Ranking minibinder variants against a DUF306 domain

A protein surface that mixes charged and aromatic side chains poses a double chemical problem. A partner has to cover the nonpolar patches while giving nearby polar groups something in exchange for the water they lose. The target here, a DUF306 domain-containing protein from Odoribacteraceae, presented such a surface on its strands and adjoining loops, and the binder was a helical miniprotein of 69 residues.

Target sequence: MKTILFLILIGLGVTACNSSRNIVKLTGVKWVLEKLDGKPLQMKENGNKVYIHFNDTEKRADGMAGCNRFFGGYELDGKTLKFSQMGSTRMACPDMEVESAFFKMLENTDRFEIKDHTLLLMNRNQVLAEFKSEPLKEK

Starting binder: SDPELERLLRRLERLKRNNERGYRDFKNIFESRYGEGRDEGELRRYMREQFEESDQELEAMIDAIEAAQ

Computed backbone of the complex, before any changes:
């Protein structure tokens, strides 16, 4: 109950104009992976993507990890972020090593930070992954 | 029209009745691609369009959702 109330106050994604700064919220945004384990993302298949989206009404996340789609739950409390019950498609893809590393990163995530258009997924003080925001309504 | 597409649509209907969380995960994947506010009719049209492009992806997605408990 308190997390729903807290998320309502922070996660007014449709009309969240509390600040004149361009602050991006965790939810309602497509987060495109730029770095994994401190290294720029390298994809073998041109056009394959790694991204995550957080839905705040159901506390579900979904995205692409190369050519495989994934989904699951998340728990959010302040800066604490934990993923749970993650599932994915299991198609053979050129970027399976990246996909495997990405899912392991999600499993190890225990918190996040957002600076402008950048999302950091972290374990303690270690940055595991860096994402850039992209609007959902882009075709 | 395609018997395989109709089987997938029936699986999706069964998912909606029997696994509400799984059905919402399927819808969330659709909505994250096309934005919020899409209705049930658009979901069925999406399934038809995607089936012509890749029936393997649609089936794999439903399989993955059903396997996740």
């Amino acid at each position: 109950m308190k997390t729903i109330l807290f998320l309502i106050l922070i996660g007014l994604g449709v009309t969240a104009c509390n600040s004149s700064r361009n602050i991006v919220k965790l939810t309602g945004v497509k987060w495109v992976l730029e770095k994994l384990d401190g290294k720029p993302l390298q994809m073998k298949e041109n056009g394959n993507k790694v991204y995550i989206h957080f839905n705040d009404t159901e506390k579900r996340a979904d995205g692409m990890a190369g050519c495989n789609r994934f989904f699951g739950g998340y728990e959010l409390d302040g800066k604490t972020l934990k993923f749970s019950q993650m599932g994915s498609t299991r198609m053979a893809c050129p970027d399976m090593e990246v996909e495997s590393a990405f899912f392991k990163m999600l499993e190890n995530t225990d918190r996040f930070e957002i600076k402008d258009h950048t999302l950091l997924l972290m374990n303690r003080n270690q940055v595991l992954a860096e994402f850039k925001s992209e609007p959902l309504k882009e075709k | 029209s395609d018997p395989e597409l109709e089987r997938l649509l029936r699986r999706l209907e069964r998912l909606k009745r029997n696994n509400e969380r799984g059905y919402r995960d399927f819808k969330n994947i659709f909505e994250s691609r096309y934005g919020e506010g899409r209705d049930e009719g658009e979901l069925r049209r999406y399934m038809r369009e995607q089936f012509e492009e890749s029936d393997q992806e649609l089936e794999a997605m439903i399989d993955a959702i059903e396997a996740a408990q």

All structures and binding outcomes below were computed, and only experiments could confirm them. Each round made replacements in the template, meaning the best design so far, and was compared with it. The starting design could not be placed reliably on the target, so its residues had no assignable contacts.

Round 1. The binder received D25E and I29Y in helix 2 and A64W in helix 4. The variant ranked lower than the template and was set aside. All three side chains had grown, but without a dependable binding position, the loss could not be traced to any of them.

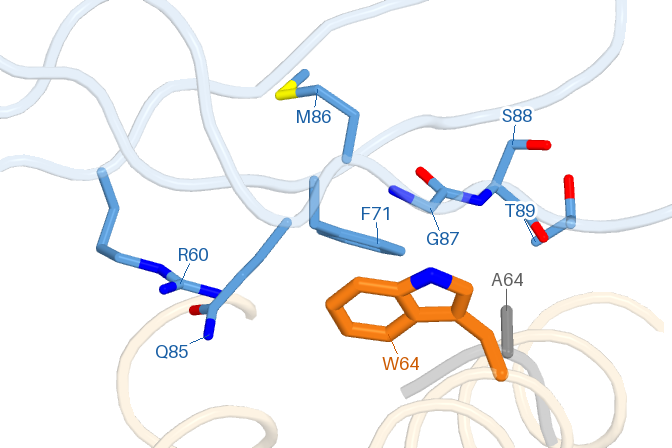
Binder replacement A64W, with the old side chain in gray, the new one in orange, and target residues including R60, F71 and T89 in blue. In every panel, a dashed line is a polar contact in that particular model; the text goes by what most predictions agree on, which may be fewer bonds.

Round 2. N28A and I29F in helix 2 were combined with I65A in helix 4. Predicted binding was weaker, and the placement remained uncertain. Losing an amide, adding a ring or trimming a hydrophobic side chain could each have been responsible.

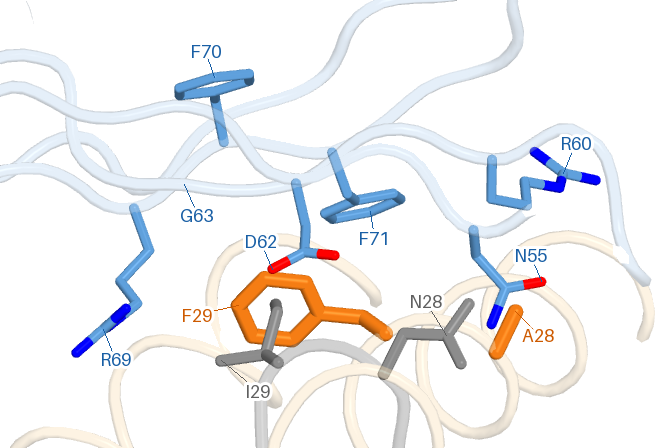
Binder replacements I29F and N28A, with target residues including N55, D62 and R69.

Round 3. D25P in helix 2 accompanied A60L and A64M in helix 4. Computed binding went down, with no reliable model of the complex. Proline lacks the backbone hydrogen that a helix uses for bonding and may have disturbed helix 2, although its effect was not isolated.

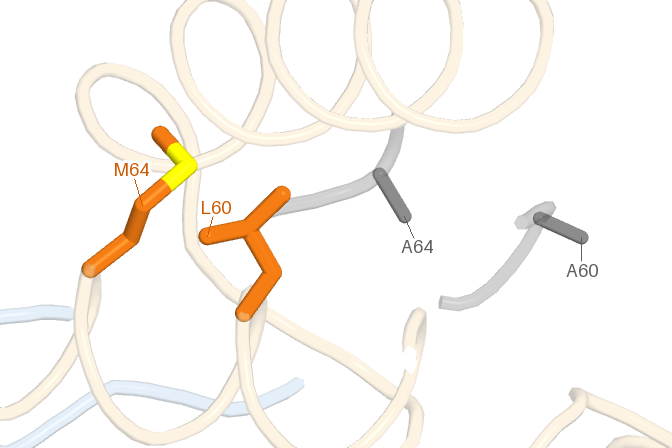
Binder replacements A64M and A60L, with the old binder laid onto the new pose.

Round 4. D25E lengthened an acid in helix 2, while A64I and I65M reshaped neighboring hydrophobic positions in helix 4. This was a poorer predicted binder. Its contacts were too uncertain to explain why.

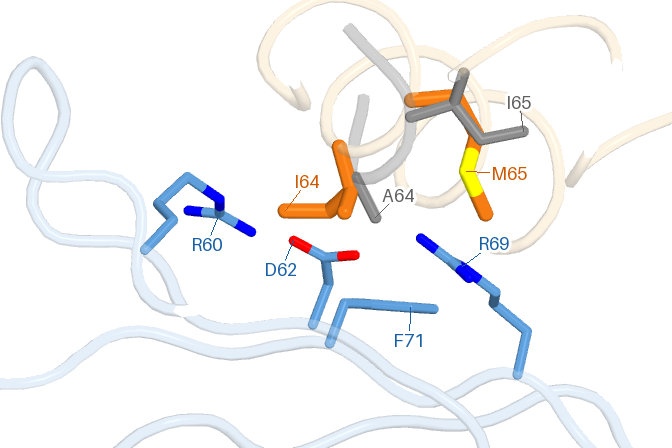
Binder replacements A64I and I65M with target R60, D62, R69 and F71, the old binder overlaid on the new pose.

Round 5. G35N altered the binder loop after helix 2. The design ranked lower and still lacked a settled position. Glycine permits backbone angles that most residues disfavor, so the loop may have needed that freedom.

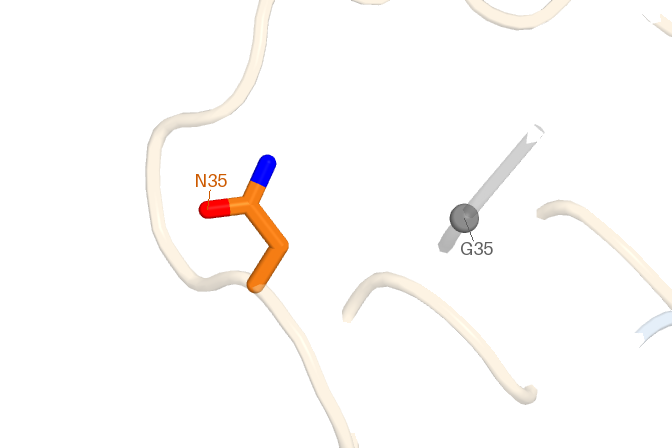
Binder replacement G35N, with the old binder superimposed on the new pose.

Round 6. I29Y and M61Y put tyrosines into helices 2 and 4. Predicted binding weakened, and no contacts could be trusted. Rigid rings with polar tips might have fitted less well than the aliphatic side chains they replaced.

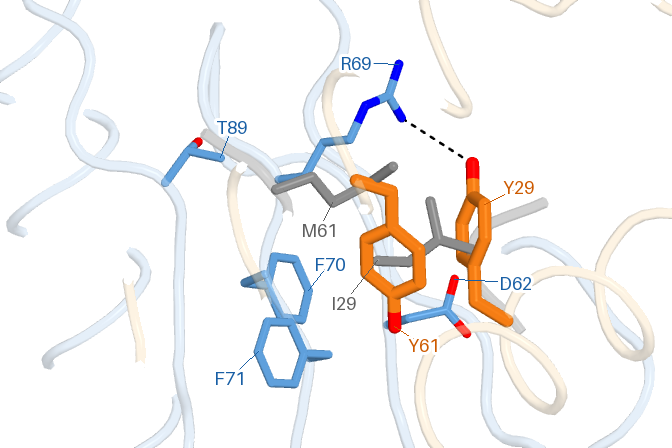
Binder replacements I29Y and M61Y, with target residues including D62, R69 and F71.

Round 7. I29K added a positive charge to helix 2, and G35Q added an amide to the following loop. The result was a poorer predicted binder with no clear placement. Both variants lacking G35 had now lost ground, consistent with a preference for glycine, though the lysine could also have contributed.

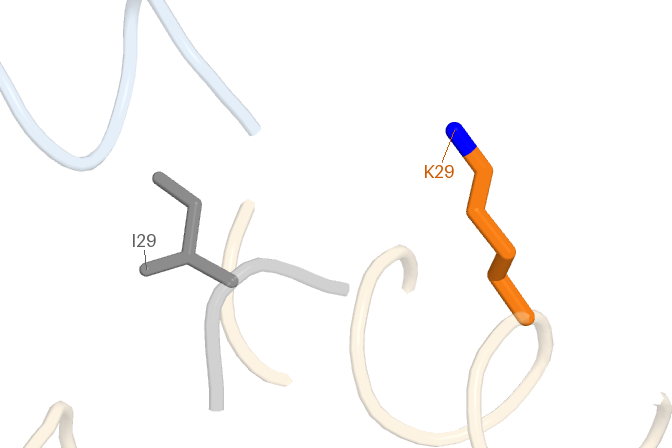
Binder replacement I29K, with the old binder laid onto the new pose.

Round 8. A64Y alone exchanged a methyl group in helix 4 for a large aromatic side chain. Computed binding fell, and the complex stayed ill defined. Together with the tryptophan, methionine and isoleucine variants, which carried other changes, this suggested limited room at binder position 64.

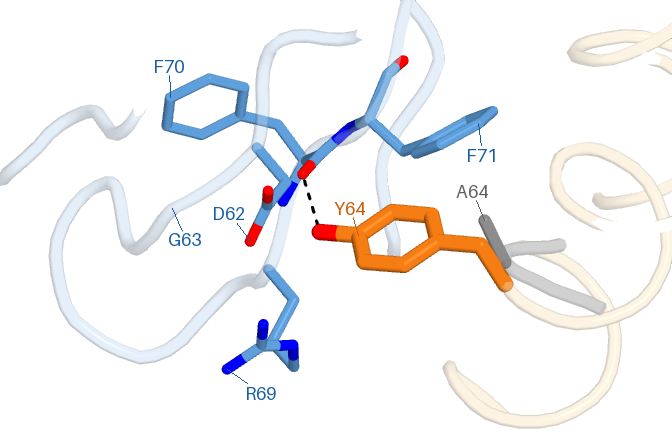
Binder replacement A64Y with target residues including D62, R69 and F71, the old binder overlaid on the new pose.

Round 9. E53K reversed a charge in helix 3, and M61I introduced a branched side chain in helix 4. The ranking was essentially unchanged, so neither was kept. In this model, binder I61 rested against target R69, while binder K53 had no consistent partner.

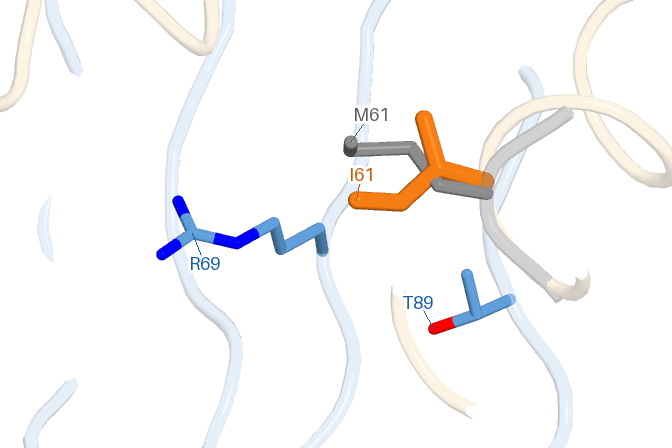
Binder replacement M61I, with target R69 and T89.

Round 10. I29M made a branched side chain in helix 2 linear and more flexible. The variant ranked lower and could not be positioned with confidence. Every variant that replaced I29 had fared worse, hinting that isoleucine's shape mattered as well as its hydrophobicity.

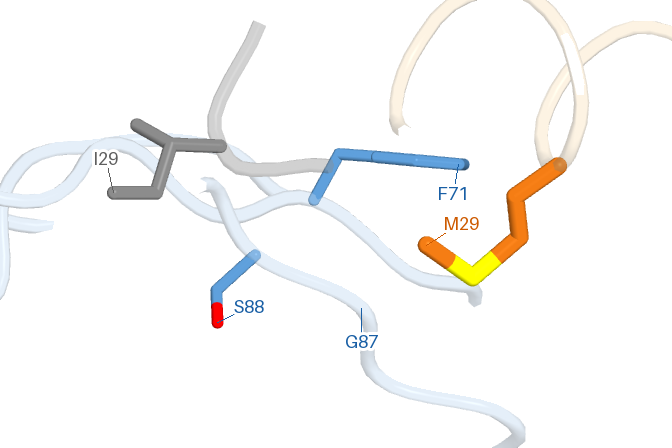
Binder replacement I29M with target F71, G87 and S88, the old binder overlaid on the new pose.

Round 11. R38L replaced an arginine with no assignable contacts in the loop between helices 2 and 3. Predicted binding was far stronger, and this variant became the template. The binder now had a defined position, yet L38 made no consistent target contact, so direct contacts did not explain the gain. Removing a positive charge may have eased repulsion from the target's basic residues or changed the loop's preferred shape.

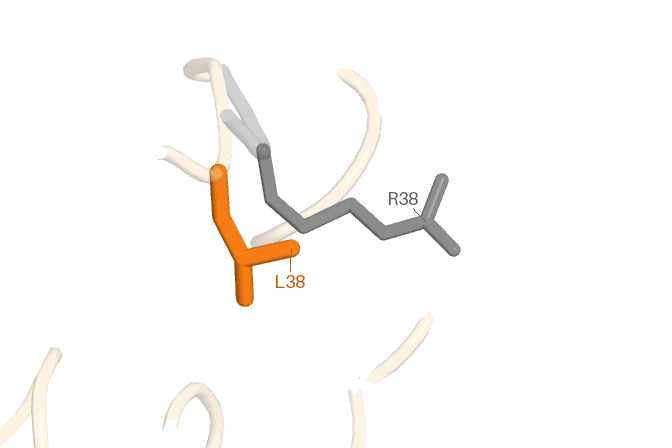
Binder replacement R38L, with no target residue near enough to be drawn.

Round 12. R33E, Q50F and M61I changed three binder residues around target R69. R33 in helix 2 had held a like charge near it, Q50 in helix 3 had grazed it, and M61 in helix 4 had packed against it. Computed binding dropped sharply. The binder lost its reliable placement, even though an acid facing an arginine looked complementary.

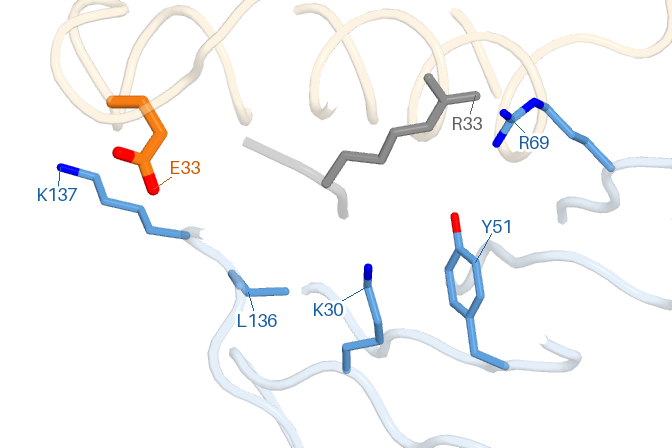
Binder replacement R33E with target residues including K30, Y51 and R69, the variant laid onto the template's pose.

Round 13. S32A removed a hydroxyl from helix 2, where the serine had hydrogen-bonded to target Y51 and D62 and lain against target H53. The design ranked far lower. Alanine still touched Y51 and H53 but made neither hydrogen bond, suggesting that this polar patch needed the hydroxyl and that packing alone was insufficient.

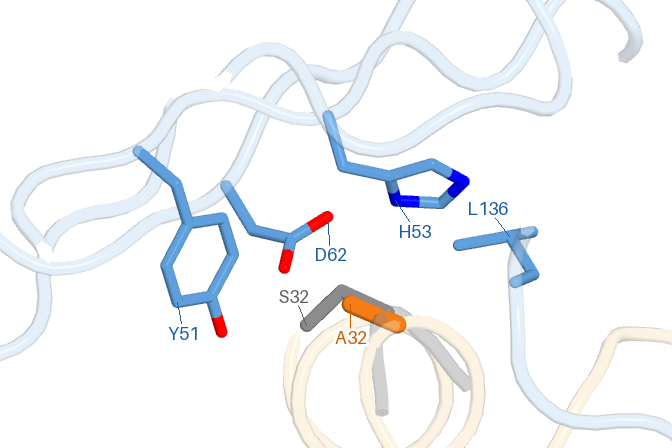
Binder replacement S32A, with target Y51, H53, D62 and L136.

Round 14. R33E and Q50F replaced the arginine near target R69 and the glutamine that brushed it, leaving binder M61 intact. This was a much poorer predicted binder, with no dependable placement. M61I was therefore not required for a loss like that in round 12.

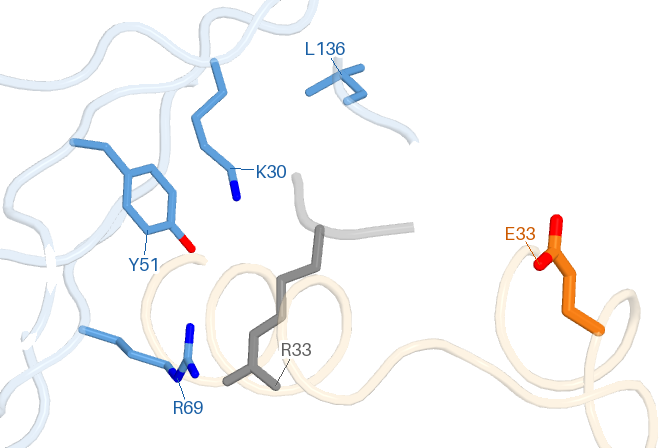
Binder replacement R33E with target K30, Y51, R69 and L136, the variant overlaid on the template's pose.

Round 15. R33T exchanged the positive charge near target R69 for a short, neutral side chain. Predicted binding was much weaker, and the complex became uncertain. Removing the like charge was evidently not enough. Threonine's short reach or modest helix propensity may have outweighed any relief.

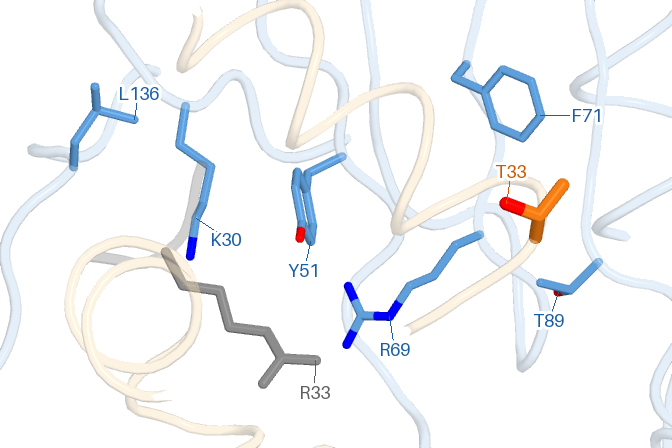
Binder replacement R33T with target residues including Y51, R69 and F71, the variant laid onto the template's pose.

Round 16. R33E and M61I replaced the arginine close to target R69 and the methionine resting on it, leaving binder Q50 intact. The variant ranked far lower and had no trustworthy contacts. As the replacement shared with rounds 12 and 14, R33E was the likeliest cause.

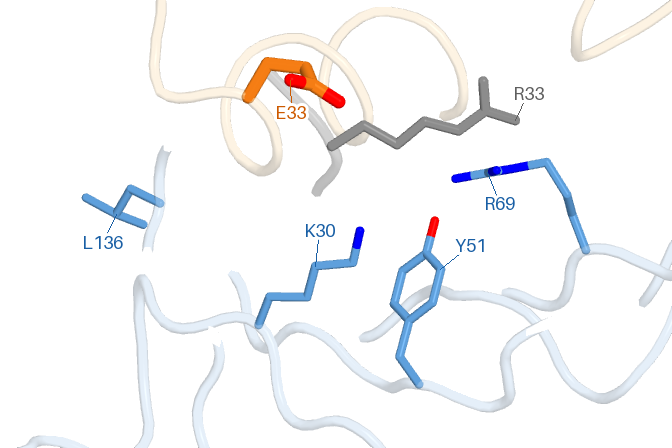
Binder replacement R33E, with target K30, Y51, R69 and L136.

Round 17. E13D in helix 1 joined Q50F and M61I. E13 had no regular target partner, while Q50 had skimmed target R69 and M61 had packed against it. Computed binding went up, and all three entered the template alongside L38. D13 stayed out of contact and F50 only grazed R69, but I61 lay against both R69 and target T89. Elsewhere, binder S32 traded its hydrogen bond with target Y51 for one with H53, and binder N28 and I29 lost their packing against target D62 and R69, respectively. The broader packing of I61 may have helped, but the credit could not be divided.

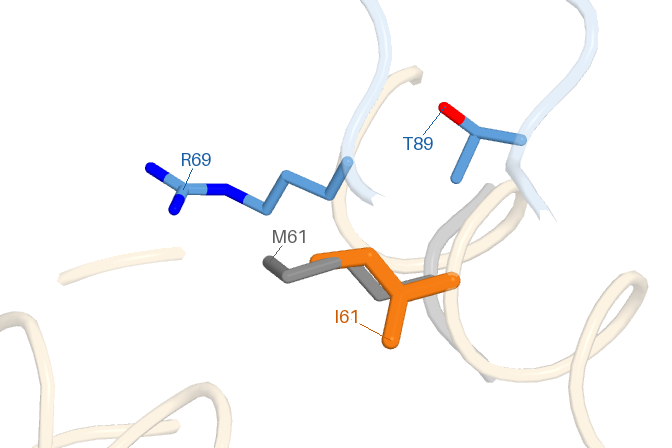
Binder replacement M61I, with target R69 and T89.

Round 18. R33E was made alone in the updated template, where R33 still sat near target R69. Predicted binding was far weaker, and the binder again had no secure position. This tied the loss to the replacement itself in this background, although no contacts were available to explain it.

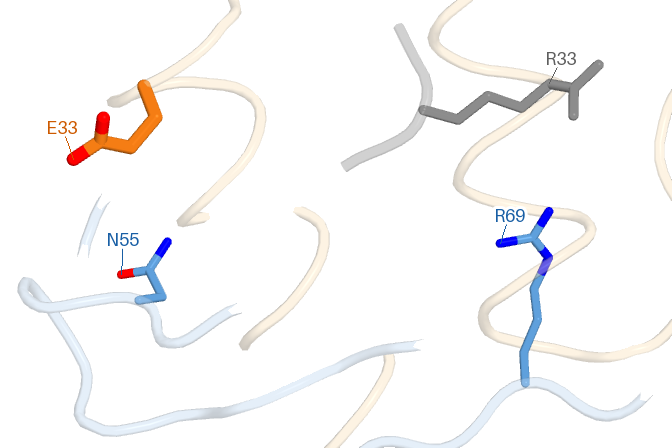
Binder replacement R33E with target N55 and R69, the variant superimposed on the template's pose.

Round 19. R21Q and R33E replaced two arginines in helix 2. R21 had pressed against the like-charged target R60 and hydrogen-bonded to target Q85, while R33 had faced target R69. The variant was a better predicted binder and became the template. Q21 gave up the Q85 bond but hydrogen-bonded to R60 while still packing against it. E33 lay along R69, formed a salt bridge with it and hydrogen-bonded to target Y51. Binder S32 also gained a backbone hydrogen bond to target K30, and binder F50 settled against R69. Only R21Q distinguished this variant from round 18, so relieving repulsion at R60 plausibly let helix 2 sit where E33 could pair with R69. R21Q was not tested alone, leaving the glutamate's own contribution uncertain.

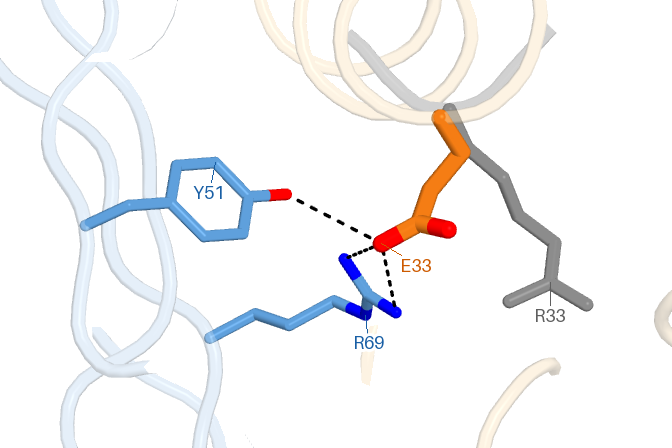
Binder replacement R33E, with target Y51 and R69.

The best design overall came from round 19 and carried E13D, R21Q, R33E, R38L, Q50F and M61I. It ranked far higher than the start, and its interface was predicted with confidence.

Final binder: SDPELERLLRRLDRLKRNNEQGYRDFKNIFESEYGEGLDEGELRRYMREFFEESDQELEAIIDAIEAAQ

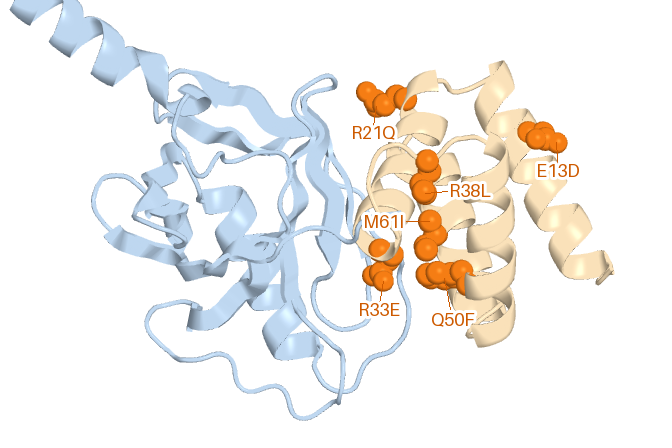
The whole final complex, with the target in pale blue, the binder in pale orange and side chains that differ from the start as orange spheres.

Against this target, the predictions favored a largely polar face on binder helix 2. It offered a neutral amide at position 21 and an acid at 25 to target R60, an arginine at 24 to target E58, and an amide at 28 to target N55. Binder I29 packed against target D62 and R69, while S32 hydrogen-bonded to target H53 and D62. Glutamate at binder position 33 suited target R69 and Y51, but only in the variant that also had Q21.

Hydrophobic packing supplied much of the rest. Binder F50 and I61 lay against target R69, which also formed a salt bridge with binder E57. Small or aliphatic residues at binder positions 60, 64, 65 and 68 covered the patch formed by target F71, T89 and M91. In the binder loop, leucine was strongly favored over arginine at 38, and in the final model it touched target K139, the salt-bridge partner of binder E42. Several of these positions were never varied alone or at all, so their roles rested mainly on the modelled contacts.

The predictions disfavored removing the S32 hydroxyl, replacing I29 or G35, enlarging A64, and changing R33 to glutamate or threonine while R21 remained. Above all, they favored judging nearby charges together, because the same replacement fared very differently depending on what else its helix presented to the target.